# Side-chain swaps in a nanobody against a divalent cation tolerance protein

The target is a divalent cation tolerance protein from Veillonellaceae: MKQYKVQVYLPPEALYDIRDAVVKAGGGVIGNYSGCMSWWEVQSCWRSEEGAVPYNGEVGELTEGTEFLLEFRCDEAHIRAAVNRIKEVHPYERPVINVFLLDDLSF

The starting nanobody, numbered sequentially along its chain: QVQLQESGGGLVQAGGSLRLSCAASGNDLYYYPKGWYRQAPGKEREFVAGIDYQQNTKYADSVKGRFTISRDNAKNTVYLQMNSLKPEDTAVYYCAVLRYSTWYDSSNILYWGQGTQVTVSS

In silico complex, binder last:
């Protein structure tokens, strides 16, 4: 079964909702361990262009700030549910969610 | 079970100072923004000051320059230093934990404290 790595950028206050959403959708399961995920602080920047509805920052300005990058593994059976649940609880209009196919090599 | 315990309220003369503390206990509170709200008799509860995990602050116009909010993330504690107090500051002060830093949207308040009375005499 295909395995994915998921990375999601979030404001720190959203961590608990997103972590809960991942667990309930079946993300972050590695063998007999569940709730497996990591996060760290990143510095982020973006510019909100005309038409944007930003959670942080102002239209027409460069925004800089601290975010979390949350990372977990998710199998093919749960990946769509996990990504959809993250979008539902994420406070951003356009959250950045990166999905990477992992090589299934037995070591 | 979440508990918010305010302390530091009391009676003070106009021009005086008080420092409120709110100790939060419970799971999954560390990254949430926290704030202070107040309610005077016969009035609705109003926003006073808020602070997020990254230490960004917001103040109601009526307290700007007189009140300072701070937080100690290691202790899950938020403080409100109140200087140059006026009789108009008389109210019950409530600590709050919010889902998001939307200070004026009460639907984002997750938990309220019990409140502490602040009375400013003229």
């Amino acid at each position: 079964m295909k395995q994915y790595k998921v990375q999601v950028y979030l404001p720190p206050e959203a961590l608990y909702d997103i972590r809960d959403a991942v667990v309930k959708a079946g993300g972050g399961v590695i063998g007999n361990y569940s709730g497996c995920m990591s996060w760290w602080e990143v510095q982020s920047c973006w510019r909100s262009e005309e038409g944007a509805v930003p959670y942080n920052g102002e239209v027409g300005e460069l925004t800089e700030g601290t975010e979390f990058l949350l990372e977990f593994r998710c199998d093919e059976a749960h990946i769509r549910a996990a990504v959809n649940r993250i979008k539902e609880v994420h406070p951003y209009e356009r959250p950045v969610i990166n999905v990477f196919l992992l090589d299934d090599l037995s070591f | 079970q979440v508990q918010l315990q305010e302390s530091g309220g009391g009676l003070v003369q106009a021009g005086g100072s008080l420092r409120l503390s709110c100790a939060a206990s419970g799971n999954d509170l560390y990254y949430y923004p926290k704030g202070w709200y107040r309610q005077a008799p016969g009035k609705e509860r109003e926003f006073v000051a808020g602070i997020d995990y990254q230490q960004n602050t917001k103040y109601a116009d009526s307290v700007k320059g007189r009140f300072t909010i701070s937080r100690d993330n290691a202790k899950n504690t938020v403080y409100l230093q109140m200087n140059s107090l006026k009789p108009e500051d008389t109210a019950v002060y409530y600590c709050a934990v919010l889902r998001y830093s939307t200070w004026y949207d009460s639907s984002n308040i997750l938990y309220w404290g019990q409140g502490t009375q602040v009375t400013v005499s003229s």

Every structure here is predicted, and every statement about binding is inferred from those models rather than measured.

## Binder positions 53 and 31, with position 100 in CDR3

What happens to binding in the Y53H variant?

Prediction: It likely goes down sharply, and the starting design remains the current lead. The binder's Tyr53, in CDR2, rests against the target's Pro12 and Phe68 and hydrogen-bonds to its Glu41. With histidine there, the complex cannot be modelled with confidence. Histidine is shorter and more polar, so it may be unable to cover that nonpolar surface and still reach the glutamate.

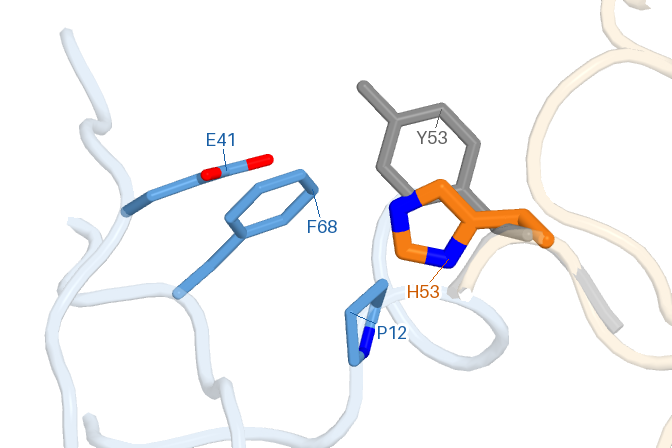
Y53H near the target's Pro12, Glu41 and Phe68, with the old side chain in gray, the new one in orange and target residues in blue. Only one of the repeated predictions is pictured each time, with dashes for its possible hydrogen bonds; the text counts only contacts that most of the models share.

Can I order Y31R together with Y100V without worrying about losing binding?

Prediction: No, binding likely drops steeply, and neither swap is kept. In CDR1, Tyr31 lies against the target's Pro12, Leu15, Tyr16 and Phe68, and hydrogen-bonds to Trp39 and, through the backbone, to Tyr16. In CDR3, Tyr100 touches the target's Tyr55 and Pro91 and hydrogen-bonds to the backbone of Val89. The variant has no reliable pose, and this pairing cannot show which swap is responsible.

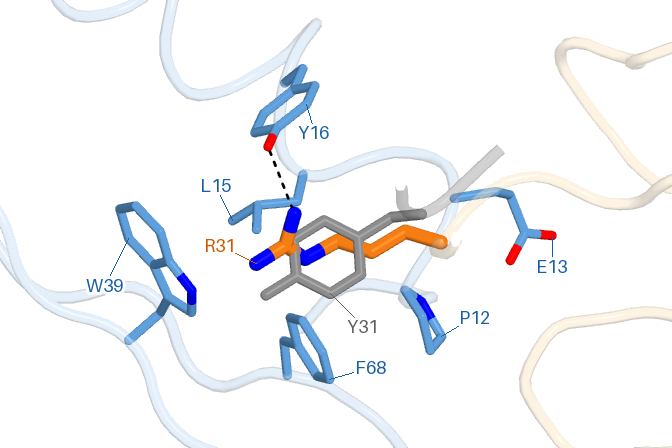
Y31R beside the target's Pro12, Glu13, Leu15, Tyr16, Trp39 and Phe68.

Could Y31Q cost the binder some of its grip on the target?

Prediction: Yes, the modelled grip loosens, so Tyr31 stays. Glutamine touches the target's Pro12, Glu13 and Tyr16, but gives up Leu15, Phe68 and the tyrosine's hydrogen bonds. The binder's neighboring Tyr30 takes over contact with Trp39 and Phe68, while its Asp28 loses a salt bridge to the target's Arg19. A polar amide seems to suit this largely nonpolar patch poorly, and the loop's contacts rearrange around it.

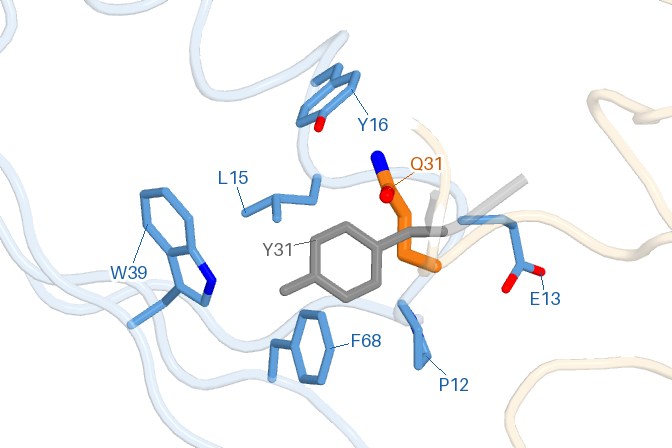
Y31Q among the target's Pro12, Glu13, Leu15, Tyr16, Trp39 and Phe68.

Give me a call on Y53V: keep, cut, or indifferent?

Prediction: Cut; binding is expected to worsen greatly, and no dependable pose emerges. Valine is nonpolar but short, and has no group to bond with the target's Glu41. Taken with the histidine variant, this suggests that position 53 needs tyrosine's combination of a broad ring for Pro12 and Phe68 and a hydroxyl at its tip.

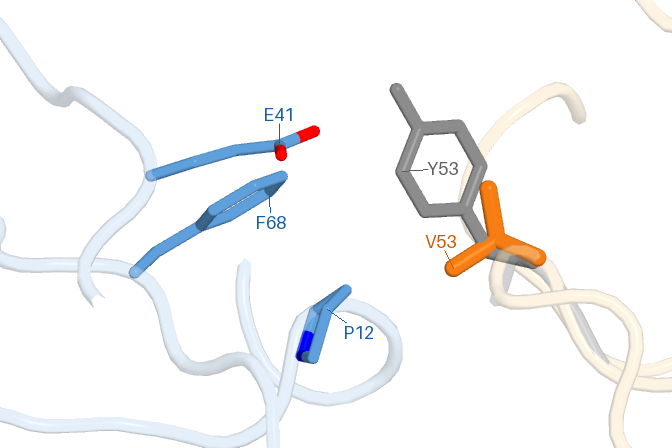
Y53V laid onto the earlier design's pose, with the target's Pro12, Glu41 and Phe68.

Is binding to the target enhanced by the Y100K variant?

Prediction: Yes, binding is computed to be enhanced, and this becomes the current lead. The binder gives up Tyr100's packing against the target's Tyr55 and Pro91 and its hydrogen bond to Val89, while the lysine only grazes Glu13 and Tyr55. Those contacts do not explain the gain. One possibility is that a positive charge is welcome near the target's acidic Glu13 and Asp17, even without a salt bridge.

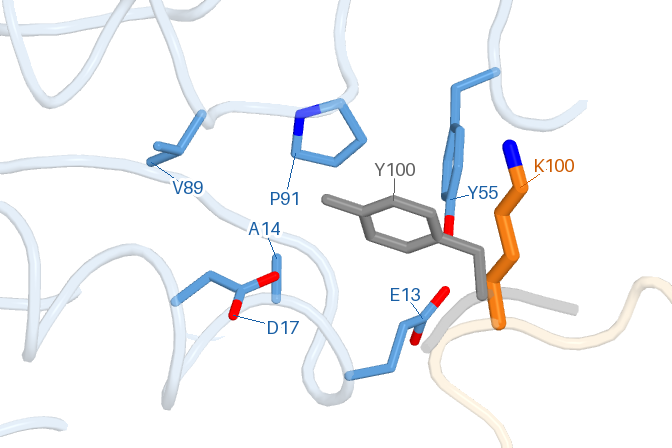
Y100K with the target's Glu13, Ala14, Asp17, Tyr55, Val89 and Pro91.

## CDR1 and the target helix around Tyr16

I'd be much obliged if you could tell me whether Y31A improves the affinity of this binder for the target.

Prediction: No, predicted affinity is about steady, and the current lead keeps Tyr31. Alanine still touches the target's Pro12, Leu15 and Tyr16 and retains the backbone hydrogen bond to Tyr16, though it cannot reach Trp39 or Phe68. The binder's Tyr30 picks up a hydrogen bond to Trp39, and its Asp28 gains a backbone one to Tyr16. The ring is apparently dispensable when a small nonpolar residue holds the spot and its neighbors compensate.

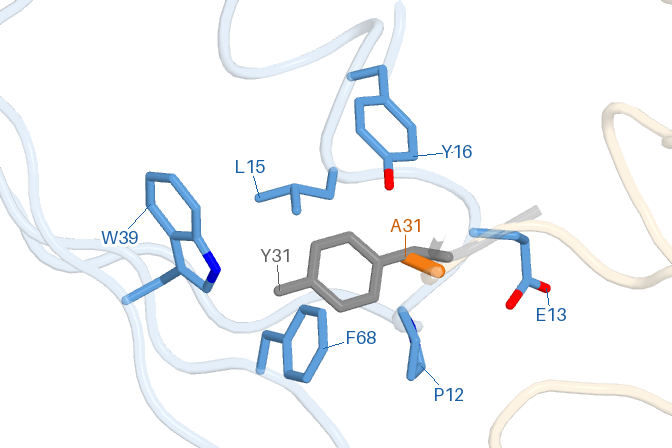
Y31A facing the target's Pro12, Glu13, Leu15, Tyr16, Trp39 and Phe68.

What happens to binding in the Y31K variant?

Prediction: It likely falls a long way, and the swap is dropped. Where Tyr31 nestles between the target's Pro12, Leu15, Tyr16, Trp39 and Phe68, lysine yields no trustworthy complex. Since alanine is tolerated, losing the ring is unlikely to be the whole reason. More plausibly, a charged group is costly to bury among these residues.

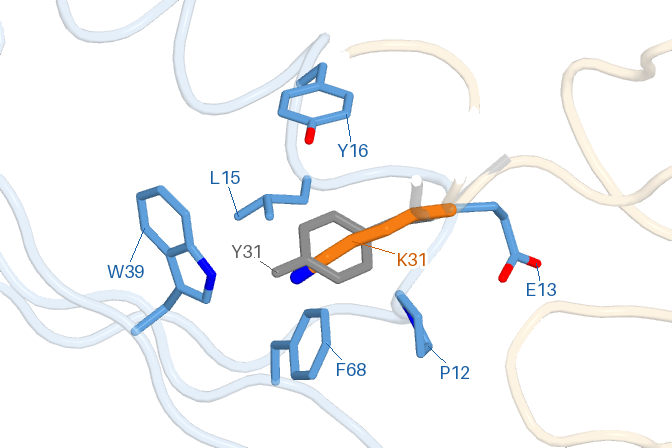
Y31K with the target's Pro12, Glu13, Leu15, Tyr16, Trp39 and Phe68.

Can I order Y32N without worrying about losing binding?

Prediction: No, binding likely drops a great deal, so the current lead stands. The binder's Tyr32 leans on the target's Tyr16, whereas asparagine touches Glu13 instead. Further along CDR1, Asp28 stops packing against Tyr16, and Leu29 and Tyr30 lose their backbone hydrogen bonds to it. A side chain long enough to lie against Tyr16 may help seat the whole loop.

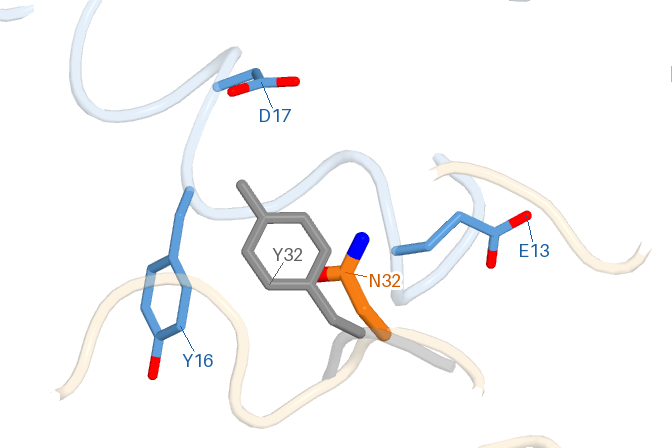
Y32N near the target's Glu13, Tyr16 and Asp17.

Could Y31W cost the binder some of its grip on the target?

Prediction: Yes, the expected grip loosens badly, and the swap is set aside. The model finds no convincing placement for the binder, so there are no new contacts to compare with Tyr31's. Tryptophan is aromatic too, but its larger ring system may not fit the space between the target's Pro12, Leu15, Trp39 and Phe68.

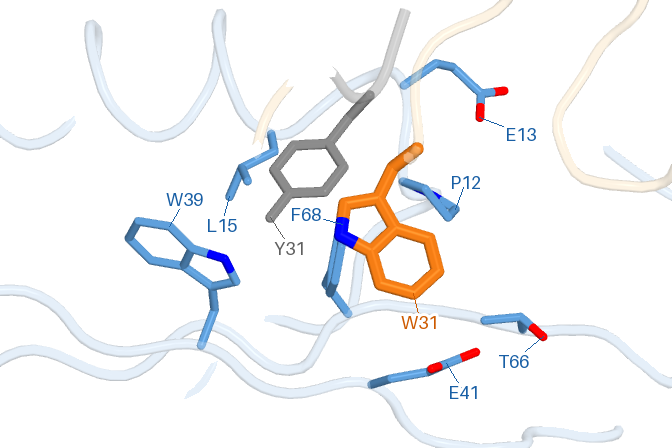
Y31W with the target's Pro12, Glu13, Leu15, Trp39, Glu41, Thr66 and Phe68.

Give me a call on L29I together with Y32R: keep, cut, or indifferent?

Prediction: Keep; modelled binding improves, and both swaps join Y100K in the current lead. Arg32 preserves the tyrosine's packing against the target's Tyr16, and adds a salt bridge to Asp17 and a hydrogen bond to the backbone of Glu13. Ile29 only brushes Tyr16, where Leu29 made a backbone hydrogen bond.

Elsewhere, the binder's Ser101 gains a backbone hydrogen bond to Glu13, and Tyr31 loses touch with Trp39. Like charges also draw close: the binder's Asp28 to the target's Asp20, and the binder's Asp52 to Glu13. Arginine's long, positive side chain looks well matched to this acidic helix, but the credit belongs to the pair.

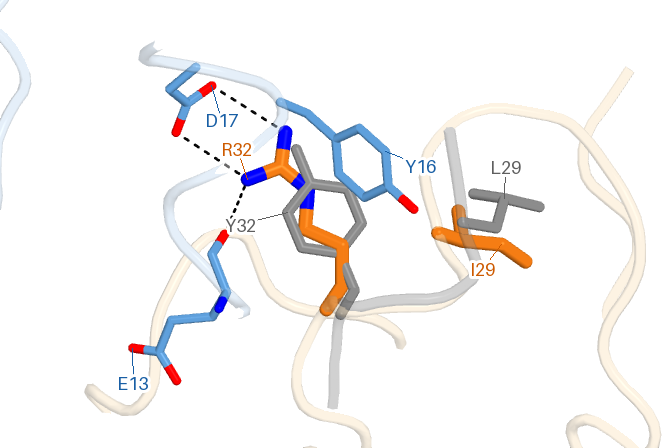
Y32R and L29I alongside the target's Glu13, Tyr16 and Asp17.

Is binding to the target enhanced by the I29T variant?

Prediction: No, predicted binding is diminished, and Ile29 stays. Threonine, like isoleucine, makes only slight contact with the target's Tyr16, so the direct contacts offer no explanation. Farther away, the binder's Ser101 loses its hydrogen bonding to Glu13. A smaller, more polar residue at position 29 may support the loop less well and shift how the binder sits.

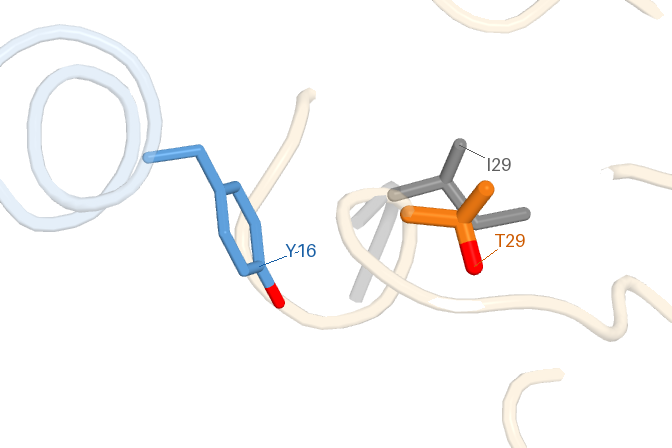
I29T next to the target's Tyr16.

I'd be much obliged if you could tell me whether Y31R, this time alone, improves the affinity of the current lead.

Prediction: No, computed affinity drops sharply, and the swap is discarded. Arginine keeps Tyr31's contacts with the target's Pro12, Leu15, Tyr16 and Phe68 and even adds a hydrogen bond to Tyr16, although the binder's Ser101 lets go of Glu13. The local contacts do not account for so large a fall. As with lysine, the likely cost is a charge placed in nonpolar surroundings.

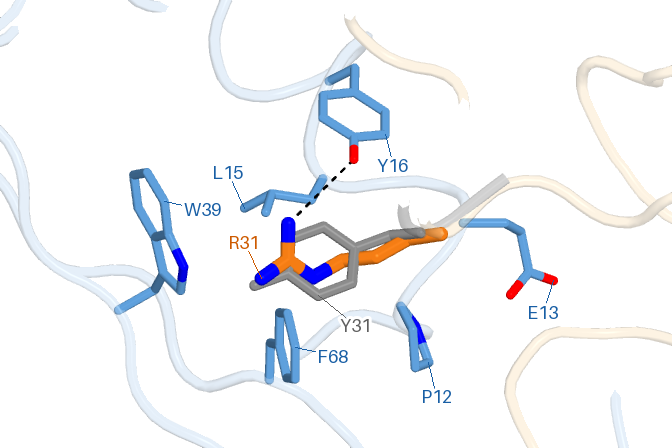
Y31R against the target's Pro12, Glu13, Leu15, Tyr16, Trp39 and Phe68.

What happens to binding in the Y30S variant?

Prediction: It likely goes down, so Tyr30 is retained. Serine makes the same backbone hydrogen bond to the target's Tyr16. The losses lie elsewhere, as the binder's Pro33 no longer packs against Glu13 and Ser101 loses its backbone bond to that residue. The ring at position 30 may therefore help indirectly, by holding CDR1 in shape.

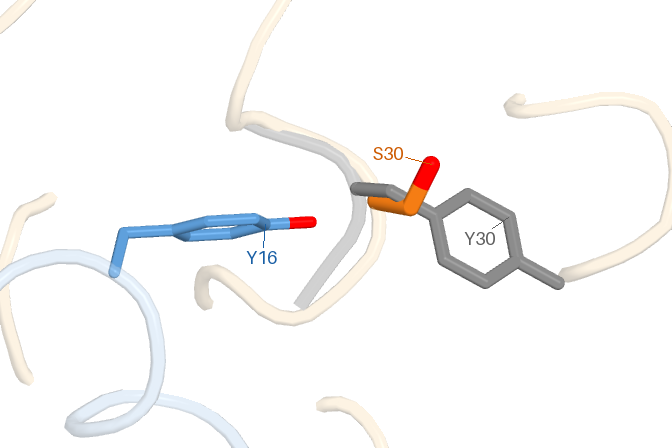
Y30S next to the target's Tyr16.

Can I order Y31H without worrying about losing binding?

Prediction: No, binding likely drops, and the current lead is unchanged. Histidine still meets the target's Pro12, Tyr16 and Phe68 and adds a hydrogen bond to Tyr16, but misses Leu15. The binder's Pro33 packing and Ser101 backbone bond with Glu13 also disappear. Histidine and glutamine both lose Leu15, whereas alanine keeps it, which fits the idea that this patch prefers a nonpolar partner.

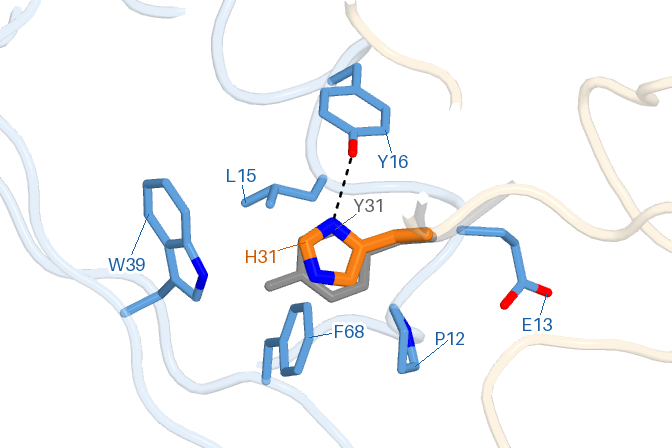
Y31H among the target's Pro12, Glu13, Leu15, Tyr16, Trp39 and Phe68.

## Around the target's Glu13 and Asp17

Could I29L together with R99N cost the binder some of its grip on the target?

Prediction: Yes, the modelled grip weakens greatly, and neither swap is carried forward. In CDR3, Arg99 lies against the target's Asp17 and forms a salt bridge with it, while the shorter, neutral asparagine only skims Glu13 and Asp17. Leu29 brushes Tyr16 much as Ile29 does. The binder's Tyr31 regains its hydrogen bond to Trp39, but Ser101 loses its bonds to Glu13. The missing salt bridge is a natural suspect, though the swaps are not tested separately.

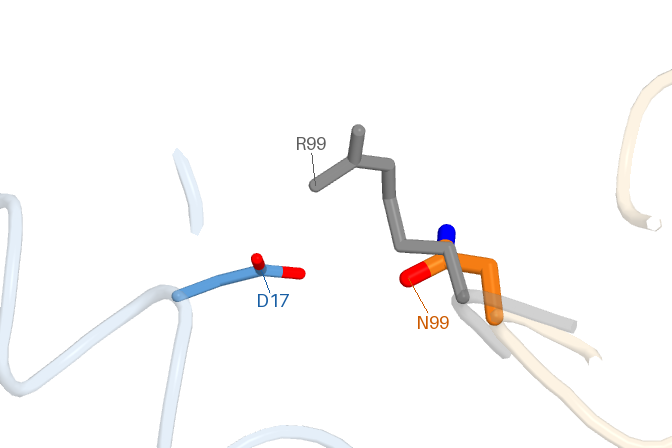
R99N opposite the target's Asp17.

Give me a call on Y31I together with D52K: keep, cut, or indifferent?

Prediction: Cut; binding is expected to be far weaker. The binder settles into a different pose. Ile31 leaves the site that Tyr31 occupies and touches the target's Glu13, Ala14 and Pro91. In CDR2, Asp52 sits near the like-charged Glu13, but Lys52 hydrogen-bonds to the target backbone at Pro54, Tyr55 and Gly57. Either swap could drive the move, so this says little about charge reversal at position 52 alone.

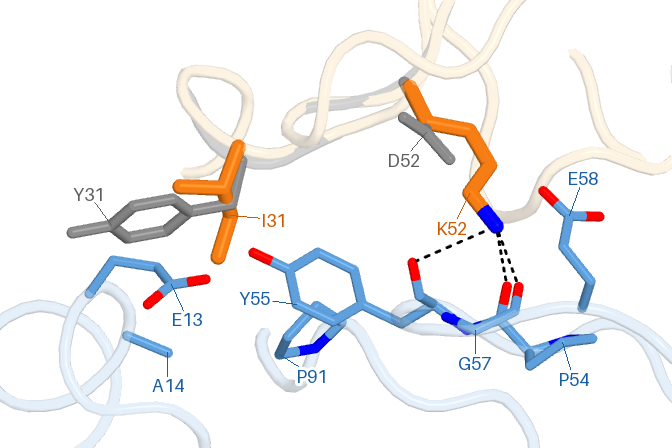
Y31I and D52K with the two binders superimposed, showing the target's Glu13, Ala14, Pro54, Tyr55, Gly57, Glu58 and Pro91.

Is binding to the target enhanced by the D52N variant?

Prediction: Yes, predicted binding is enhanced, and the variant becomes the current lead. The binder's Asp52 holds a negative charge close to the target's Glu13. Asparagine has nearly the same shape without the charge, and touches Glu13 only lightly. With no new bond at this position, the gain probably comes from relieving repulsion.

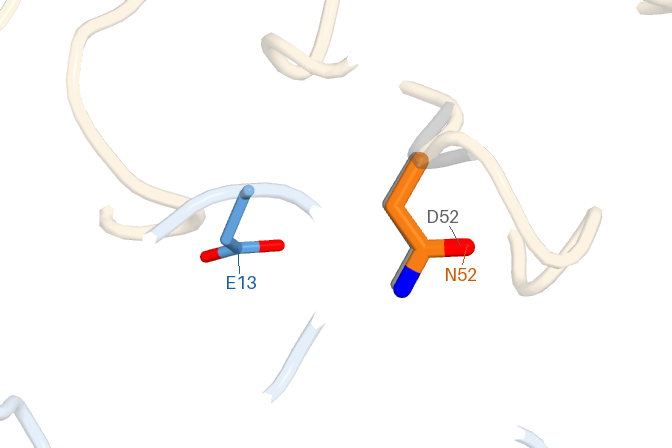
D52N near the target's Glu13.

## What this target wants from a binder

The best design overall carries L29I, Y32R, D52N and Y100K, and is predicted to bind far better than the starting nanobody: QVQLQESGGGLVQAGGSLRLSCAASGNDIYYRPKGWYRQAPGKEREFVAGINYQQNTKYADSVKGRFTISRDNAKNTVYLQMNSLKPEDTAVYYCAVLRKSTWYDSSNILYWGQGTQVTVSS

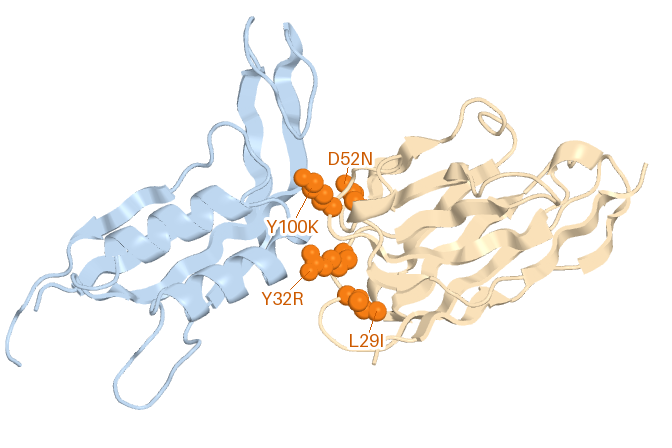
The whole final complex, with the target in pale blue, the binder in pale orange and the side chains that differ from the start as orange spheres.

The predictions favor a binder that covers the nonpolar patch formed by the target's Pro12, Leu15, Tyr16 and Phe68. Tyrosine at binder position 53 packs there and reaches Glu41, and neither histidine nor valine replaces it. Position 31 favors tyrosine and tolerates alanine, but fares poorly with glutamine, histidine, lysine, arginine or tryptophan.

Along the target's helix, the models favor complementary charge. The binder's Arg32 and Arg99 pair with Asp17, its Asp28 pairs with Arg19, and its Ser101 hydrogen-bonds to Glu13. Near Glu13, lysine is preferred to tyrosine at position 100, and neutral asparagine to aspartate at position 52.

The predictions also favor keeping CDR1 seated on the target's Tyr16, with a nonpolar Ile29, an aromatic Tyr30 and a long side chain at position 32. They argue against short polar replacements at those positions, against charge or extra bulk in the nonpolar patch, and against an acidic side chain facing Glu13.